Antibody variants against the Fe-S assembly protein IscX

The surface that this antibody Fv covered on IscX, an Fe-S assembly protein from Planctomycetota, was a largely helical stretch near the C-terminus together with a neighbouring loop. It offered several acidic side chains, an arginine and small hydrophobic patches. All structures and binding effects described here were computed, not measured, and may be mistaken.

Target sequence: MTDTFHWLDVQRIAEELNDTHPDLDPLHVNFVDLKNMVMNLEGFEEQPGHPVNERILEAIQQHWIEERDG

Starting antibody: VH: QVQLQQWGAGLLKPSETLSLTCAVYGGSISNDKLSWIRQPPGKGLEWIGEIYPSGNTSYNPSLKSRVTMSVDTSKNQFSLKVSSVTAADTAVYFCARTNLQDAEDTVWGKGTTVTVSS VL: QSVLTQPPSASGTPGQRVSISCSGSSSNIGIYAVWWYQQLPGTAPKLLIFYNKYRPSGVPDRFSGSKSGTSASLAISGLRSEDEADYYCAADEKDFSTWVFGTGTKVTVL

A model of the two together, with the target as the first chain:
């Protein structure tokens, strides 16, 4: 059994980012840094057919901002 | 200060192709989301589509079959084409760009009036 | 096709508070942040509020945004004559490929 997630699990990713980076301001994180932070999350695994793009990164950022706000 | 200048033909006949260009001054577009929006006379805003630095595009589903957007990074410009126009395509067309690192940095062009006769 | 519904008009006298609703669904506002744009007569829209509640530099703090569930609200406190404009909400759609504008609200200062 694996507890893994990938690029389309945007809400899960946002929760993990908020927990692991409580001091970062998600409003001003650039997309290169954001991609790298996601790829370093424990349990994150890229899946064939689920590539990252800017629209996915925007969705992650939006959910991270929402998670920070409570 | 980023500024947008837009141009293109303002009067078209039915079945022609609308072609508009937007130039960005005061900053590179290499990290920007680039968009086109239109507003028919007396009506609200309608999103046409957007293009990302990677070349990834998204288009309004109701227009998707007729719309093409492109970017020329060497000229710091992006363009819109709408094929097979009808009177329903008469509108003011705006270009816009948003910095992907700083979303509050959003700038719109002044608009180009496009009229499709008949 | 998804739509974000706004009242067609709202009005107030100078100094009053006016609120504009933006009603969406679980597939847009329920998931994604709301943006607000101000369009003064004869001009291009300008960004007023981003990510539900944040103001760009230069936007007065009498403009505020909020979101609850599948609805969002823009409030204008201390209404001024220069606030007479059209206001649009906007958000992404669940398919990760569509941006949707609200129907627009004309604010009149009496």
């Amino acid at each position: 059994m694996t507890d893994t997630f990938h690029w389309l699990d945007v809400q899960r990713i946002a929760e993990e980012l908020n927990d692991t980076h409580p001091d970062l301001d998600p409003l001003h994180v650039n997309f290169v840094d954001l991609k790298n932070m996601v790829m370093n999350l424990e349990g994150f695994e890229e899946q064939p057919g689920h590539p990252v793009n800017e629209r996915i990164l925007e969705a992650i950022q939006q959910h991270w901002i929402e998670e920070r706000d409570g | 200060q980023v500024q947008l200048q837009q141009w293109g033909a303002g009067l078209l006949k039915p079945s022609e192709t609308l072609s508009l260009t937007c130039a960005v001054y005061g900053g590179s577009i290499s990290n920007d989301k680039l968009s086109w929006i239109r507003q028919p006379p007396g009506k609200g805003l309608e999103w046409i589509g957007e293009i990302y630095p990677s070349g990834n595009t998204s288009y309004n589903p109701s227009l998707k079959s007729r719309v093409t957007m492109s970017v020329d990074t060497s000229k710091n410009q992006f363009s819109l084409k709408v094929s097979s126009v009808t009177a329903a395509d008469t509108a003011v067309y705006f270009c816009a760009r948003t910095n992907l690192q700083d979303a509050e940095d959003t700038v719109w062009g002044k608009g180009t009036t496009v009229t499709v006769s008949s | 096709q998804s739509v974000l519904t706004q009242p067609p008009s709202a009005s107030g006298t100078p100094g009053q508070r006016v609120s504009i609703s933006c009603s969406g669904s679980s597939s847009n506002i329920g998931i994604y942040a709301v943006w607000w744009y101000q369009q003064l007569p004869g001009t291009a829209p300008k960004l007023l509020i981003f990510y539900n509640k944040y103001r760009p530099s230069g936007v007065p703090d009498r403009f505020s945004g909020s979101k609850s569930g599948t609805s969002a609200s823009l409030a204008i406190s201390g209404l001024r004559s220069e606030d007479e404009a059209d206001y649009y909400c906007a958000a992404d759609e669940k398919d990760f490929s569509t941006w949707v504008f609200g129907t627009g609200t004309k604010v009149t200062v009496l």

Residues are numbered sequentially along each chain, not by an antibody scheme. Each round altered the parent sequence, meaning the best design up to that point.

Round 1 put histidine in place of heavy-chain Lys33 and tyrosine in place of heavy-chain Ser58. The CDR-H1 lysine had formed a salt bridge with target Glu58, while the CDR-H2 serine only grazed target Arg55. The variant was less likely to bind, by the model. It could not be placed reliably on the target; the loss of a positive charge and the added bulk were both plausible causes.

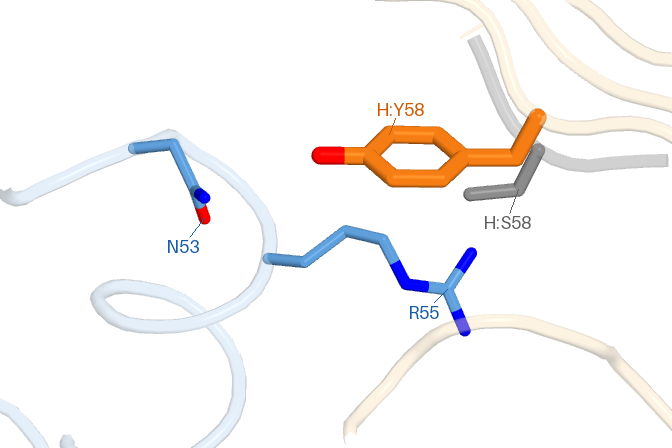
Tyrosine in place of heavy-chain Ser58 near target Asn53 and Arg55, with the old side chain gray, the new one orange and target residues blue. The close-ups each come from a single predicted structure, whose polar contacts are dashed; the discussion ignores those that don't recur across predictions.

Round 2 combined asparagine in place of heavy-chain Lys33, the partner of target Glu58, with glutamine in place of heavy-chain Leu100, which lay against target Phe31 from CDR-H3. Predicted binding weakened, and the binding geometry was uncertain. Neutral amides probably made poor replacements for a charge and a hydrophobic contact, though the two effects could not be separated.

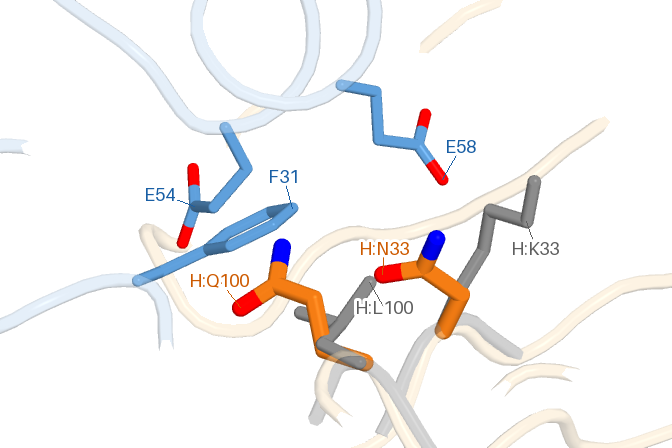
Glutamine in place of heavy-chain Leu100 and asparagine in place of heavy-chain Lys33, overlaid on the parent pose with target Phe31, Glu54 and Glu58.

Round 3 introduced glycine in place of heavy-chain Pro53, which touched target Glu54, and serine in place of light-chain Thr98, which shared a backbone hydrogen bond with target Arg55. Predicted binding was about the same, and the parent sequence was kept. Neither new residue held a steady contact, suggesting that the old contacts were dispensable.

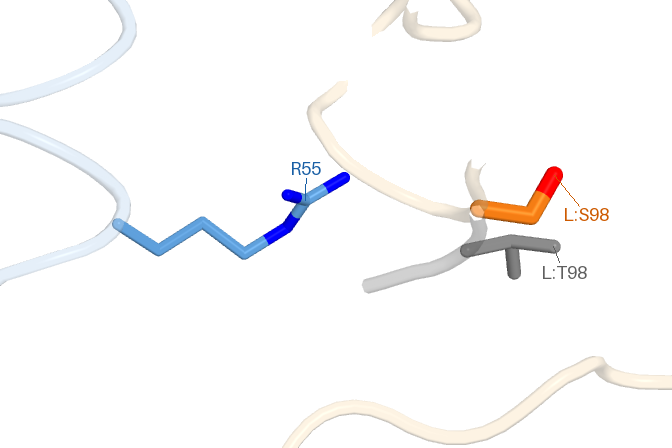
Serine in place of light-chain Thr98, beside target Arg55.

Round 4 tried aspartate in place of heavy-chain Asn56 and glutamate in place of light-chain Tyr51. The asparagine had skimmed target Asn53, Glu54 and Arg55. The CDR-L2 tyrosine had rested on target Leu27, Gln62 and Ile65 and hydrogen-bonded to target Gln61. The model rated this pair less likely to bind and gave no dependable structure. Extra negative charge may have suited neither the acidic surface nor its hydrophobic patch.

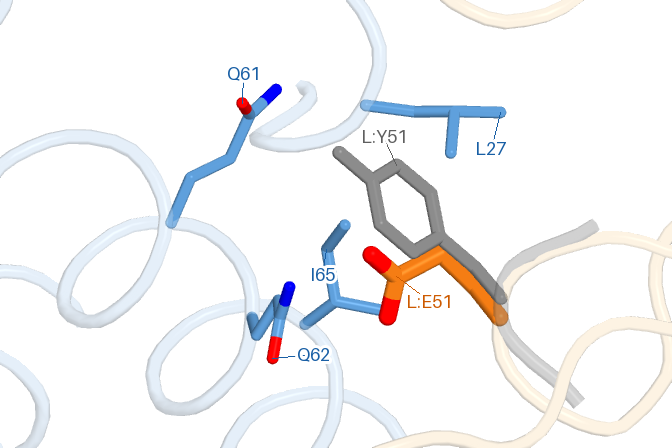
Glutamate in place of light-chain Tyr51, overlaid on the parent pose with target Leu27, Gln61, Gln62 and Ile65.

Round 5 made one substitution, histidine in place of heavy-chain Tyr52. This CDR-H2 ring had stretched across target Glu54, Arg55 and Glu58, hydrogen-bonding to the latter two. The variant was predicted to bind more weakly. Its contacts were unresolved, but a shorter side chain presumably could not supply the same packing and hydrogen bonds.

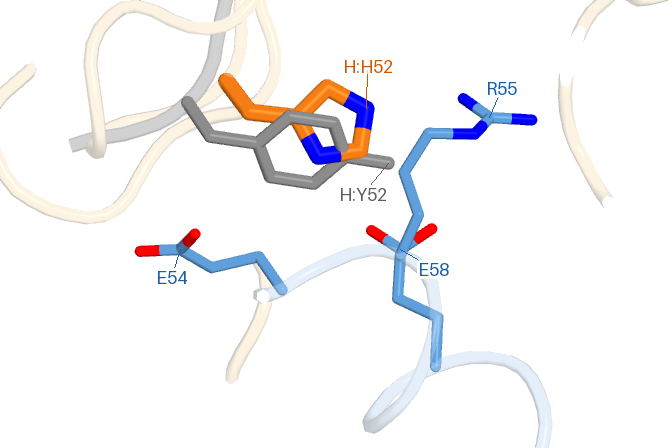
Histidine in place of heavy-chain Tyr52, with target Glu54, Arg55 and Glu58.

Round 6 put glutamate in place of light-chain Thr98, the CDR-L3 residue with a backbone hydrogen bond to target Arg55. Binding became less likely, by the model, and no clear pose emerged. Although an acid might seem to suit arginine, heavy-chain Glu50 and light-chain Asp92 already paired with it, so another may have crowded like charges together.

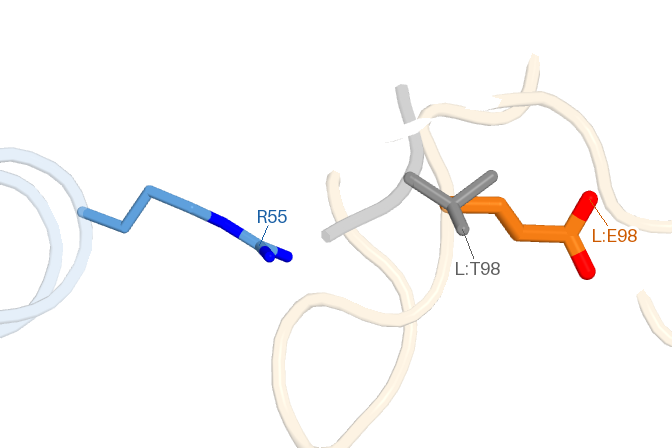
Glutamate in place of light-chain Thr98, near target Arg55.

Round 7 paired glutamine in place of heavy-chain Tyr52, the ring spanning target Glu54, Arg55 and Glu58, with glutamate in place of light-chain Ala33, which lightly touched target Gln62 and Glu66. The prediction was for weaker binding, with no trustworthy placement. Losing the tyrosine could explain this, as in round 5, although repulsion from target Glu66 may have contributed.

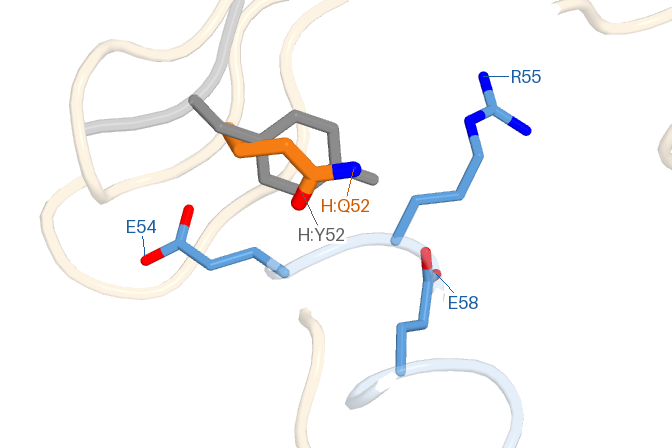
Glutamine in place of heavy-chain Tyr52, with target Glu54, Arg55 and Glu58.

Round 8 used asparagine in place of both light-chain Tyr32 and light-chain Tyr54. The former, in CDR-L1, had covered target Ala59 and Gln62; the latter, in CDR-L2, had met target Leu27 and hydrogen-bonded to target Asp69. Predicted binding hardly changed, so the parent sequence stayed. Only a faint contact between light-chain Asn54 and target Glu66 replaced those interactions, leaving the tolerance unexplained.

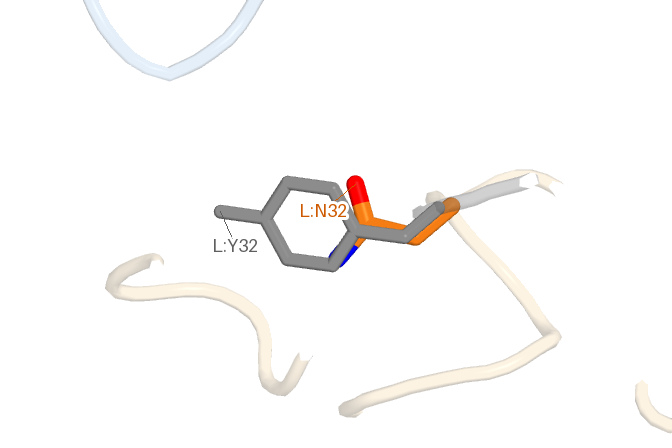
Asparagine in place of light-chain Tyr32, with the parent overlaid on the new pose.

Round 9 tested phenylalanine in place of light-chain Tyr51, whose contacts were packing with target Leu27, Gln62 and Ile65 and a hydrogen bond to target Gln61. This variant was predicted to bind far more tightly and became the parent sequence. The ring now lay against target Gln61, Gln62 and Ile65. Light-chain Ala33 gained a backbone hydrogen bond with target Gln62, and heavy-chain Asp102 reached target His28. Burying the hydroxyl had perhaps cost more than its hydrogen bond repaid.

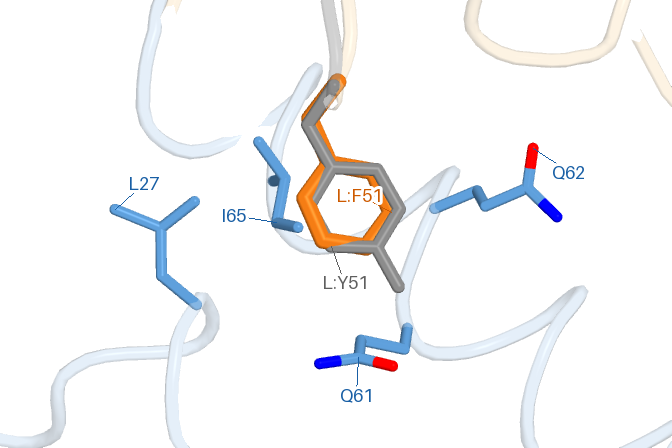
Phenylalanine in place of light-chain Tyr51, among target Leu27, Gln61, Gln62 and Ile65.

Round 10 put arginine in place of light-chain Tyr32 and glycine in place of light-chain Ala33. Both old residues had contacted target Gln62, and the tyrosine also target Ala59. By the model, binding was much less likely. Neither replacement kept a stable contact, and heavy-chain packing against target Glu58 and His28 diminished. A looser CDR-L1 may have let the whole antibody shift.

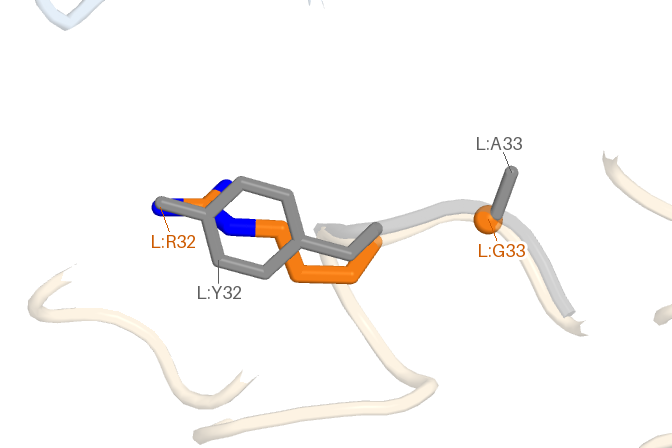
Arginine in place of light-chain Tyr32 and glycine in place of light-chain Ala33, with the parent overlaid on the new pose.

Round 11 tried tryptophan in place of light-chain Tyr54, which bridged target Leu27 and Asp69. Predicted binding fell sharply, and the model settled on no reliable arrangement. The larger ring may have fitted poorly while also giving up the tyrosine's hydrogen bond.

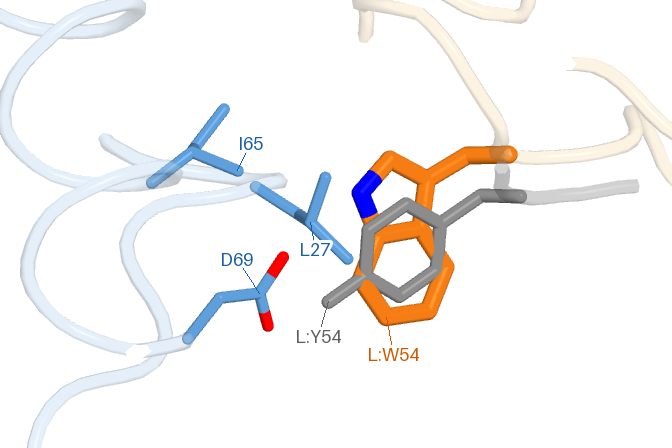
Tryptophan in place of light-chain Tyr54, with target Leu27, Ile65 and Asp69.

Round 12 changed the same bridging residue, with leucine in place of light-chain Tyr54. It too was predicted to bind far more weakly. Leucine still touched target Leu27 but could not hydrogen-bond to target Asp69. That bond may have mattered in this parent, although its loss had been tolerated in round 8, in a different sequence background.

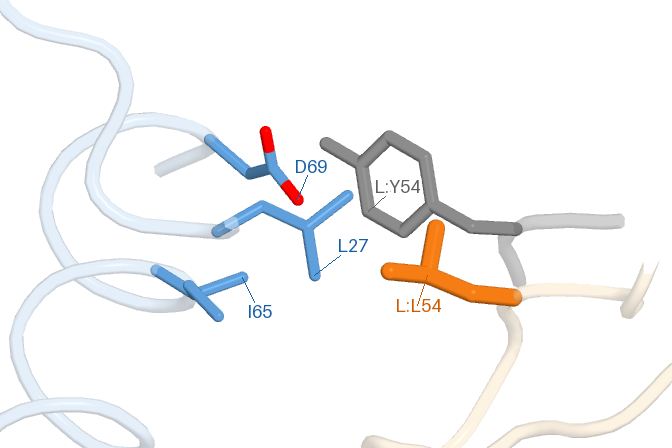
Leucine in place of light-chain Tyr54, with target Leu27, Ile65 and Asp69.

Round 13 combined asparagine in place of heavy-chain Pro53, by then only brushing target Glu54, with glutamate in place of light-chain Tyr32, which covered target Ala59 and Gln62. The model found the variant far less likely to bind. The glutamate hydrogen-bonded to target His63, the asparagine had no lasting partner, and heavy-chain Ser54 lost its backbone hydrogen bond with target Glu54. Rounds 3 and 8 had tolerated similar losses, so the added negative charge was a possible cause.

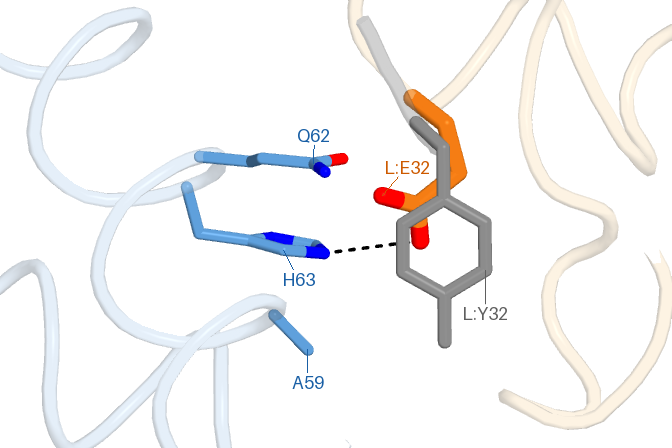
Glutamate in place of light-chain Tyr32, near target Ala59, Gln62 and His63.

Round 14 altered CDR-L3, with leucine in place of light-chain Phe96 and valine in place of light-chain Ser97. The phenylalanine had pressed against target Arg55 and Ala59 and shared a backbone hydrogen bond with that arginine, which the serine scarcely reached. Tighter binding was predicted, and both substitutions joined the parent sequence. Leucine kept the backbone bond without the packing, and valine remained peripheral, so the contacts did not account for the gain.

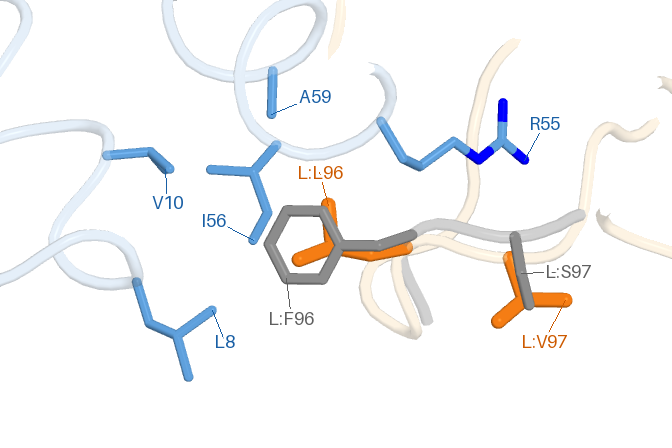
Leucine in place of light-chain Phe96 and valine in place of light-chain Ser97, with target Leu8, Val10, Arg55, Ile56 and Ala59.

Round 15 put histidine in place of heavy-chain Ser54, a CDR-H2 residue that held target Glu54 through backbone and side-chain hydrogen bonds. The variant was predicted to bind much more weakly. Histidine merely leaned on the glutamate, and CDR-H3 lost contacts with target His28 and Val29. The small hydroxyl probably met the carboxylate at a spacing the ring could not match.

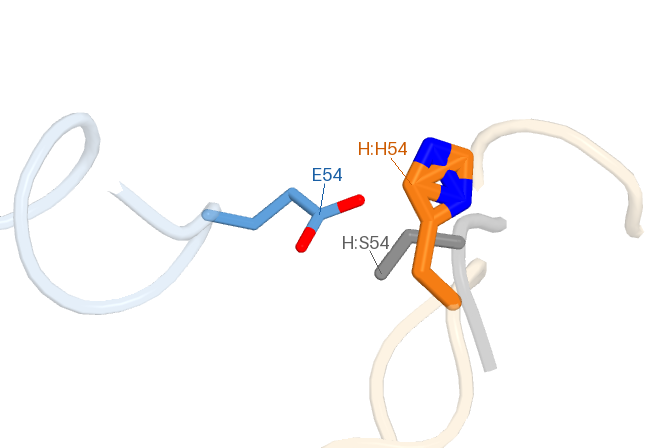
Histidine in place of heavy-chain Ser54, beside target Glu54.

Round 16 introduced serine in place of light-chain Ile31, which grazed target His63, and phenylalanine in place of light-chain Tyr32, which lay over target Ala59 and Gln62. The pair was more likely to bind, by the model, and was carried forward. Phenylalanine preserved the packing, serine made a backbone hydrogen bond with target His63, and heavy-chain Ser58 gained a hydrogen bond to target Arg55. CDR-L1 may have seated more closely, though neither substitution was tested alone.

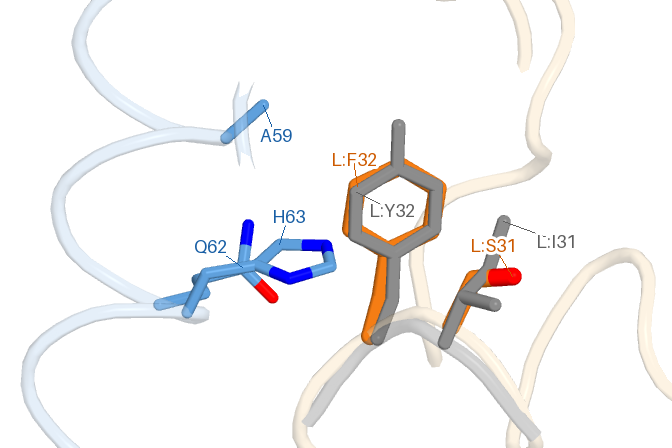
Serine in place of light-chain Ile31 and phenylalanine in place of light-chain Tyr32, with target Ala59, Gln62 and His63.

The round 16 variant was the best overall, with a confidently modelled interface and far tighter predicted binding than the start. It carried light-chain Ser31, Phe32, Phe51, Leu96 and Val97, with the heavy chain unchanged.

Final antibody: VH: QVQLQQWGAGLLKPSETLSLTCAVYGGSISNDKLSWIRQPPGKGLEWIGEIYPSGNTSYNPSLKSRVTMSVDTSKNQFSLKVSSVTAADTAVYFCARTNLQDAEDTVWGKGTTVTVSS VL: QSVLTQPPSASGTPGQRVSISCSGSSSNIGSFAVWWYQQLPGTAPKLLIFFNKYRPSGVPDRFSGSKSGTSASLAISGLRSEDEADYYCAADEKDLVTWVFGTGTKVTVL

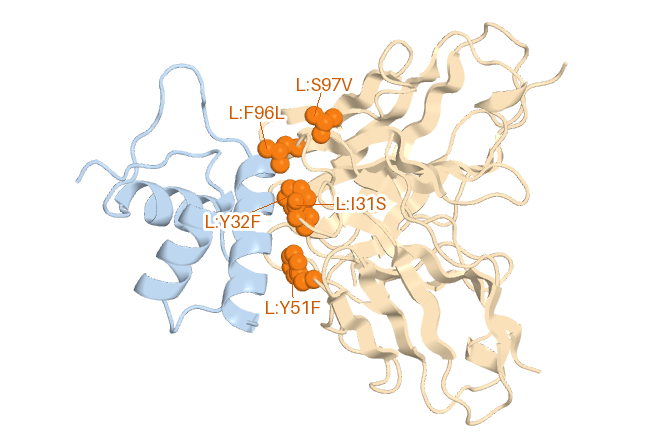
The whole final complex, with the target pale blue, the antibody pale orange and side chains that differ from the start as orange spheres.

Around target Glu54, Arg55 and Glu58, the predictions favored tyrosine at heavy-chain position 52, a small hydrogen-bonding serine at heavy-chain 54 and, on evidence from paired substitutions, lysine at heavy-chain 33. Over target Leu27, Ala59, Gln62 and Ile65 they favored aromatic rings: most clearly phenylalanine at light-chain 51, and alongside it tyrosine at light-chain 54 and phenylalanine at light-chain 32, accompanied by serine at 31. Leucine and valine together suited light-chain 96 and 97, where the final contacts were backbone hydrogen bonds with target Arg55.

The modelled interface also kept salt bridges that were never varied, from heavy-chain Glu50 and light-chain Asp92 to target Arg55, and from light-chain Lys53 and Lys67 to target Asp69 and Glu66, respectively. The predictions disfavored bulkier residues at position 54 of either antibody chain, as well as every variant that brought another acidic side chain to this already acidic surface.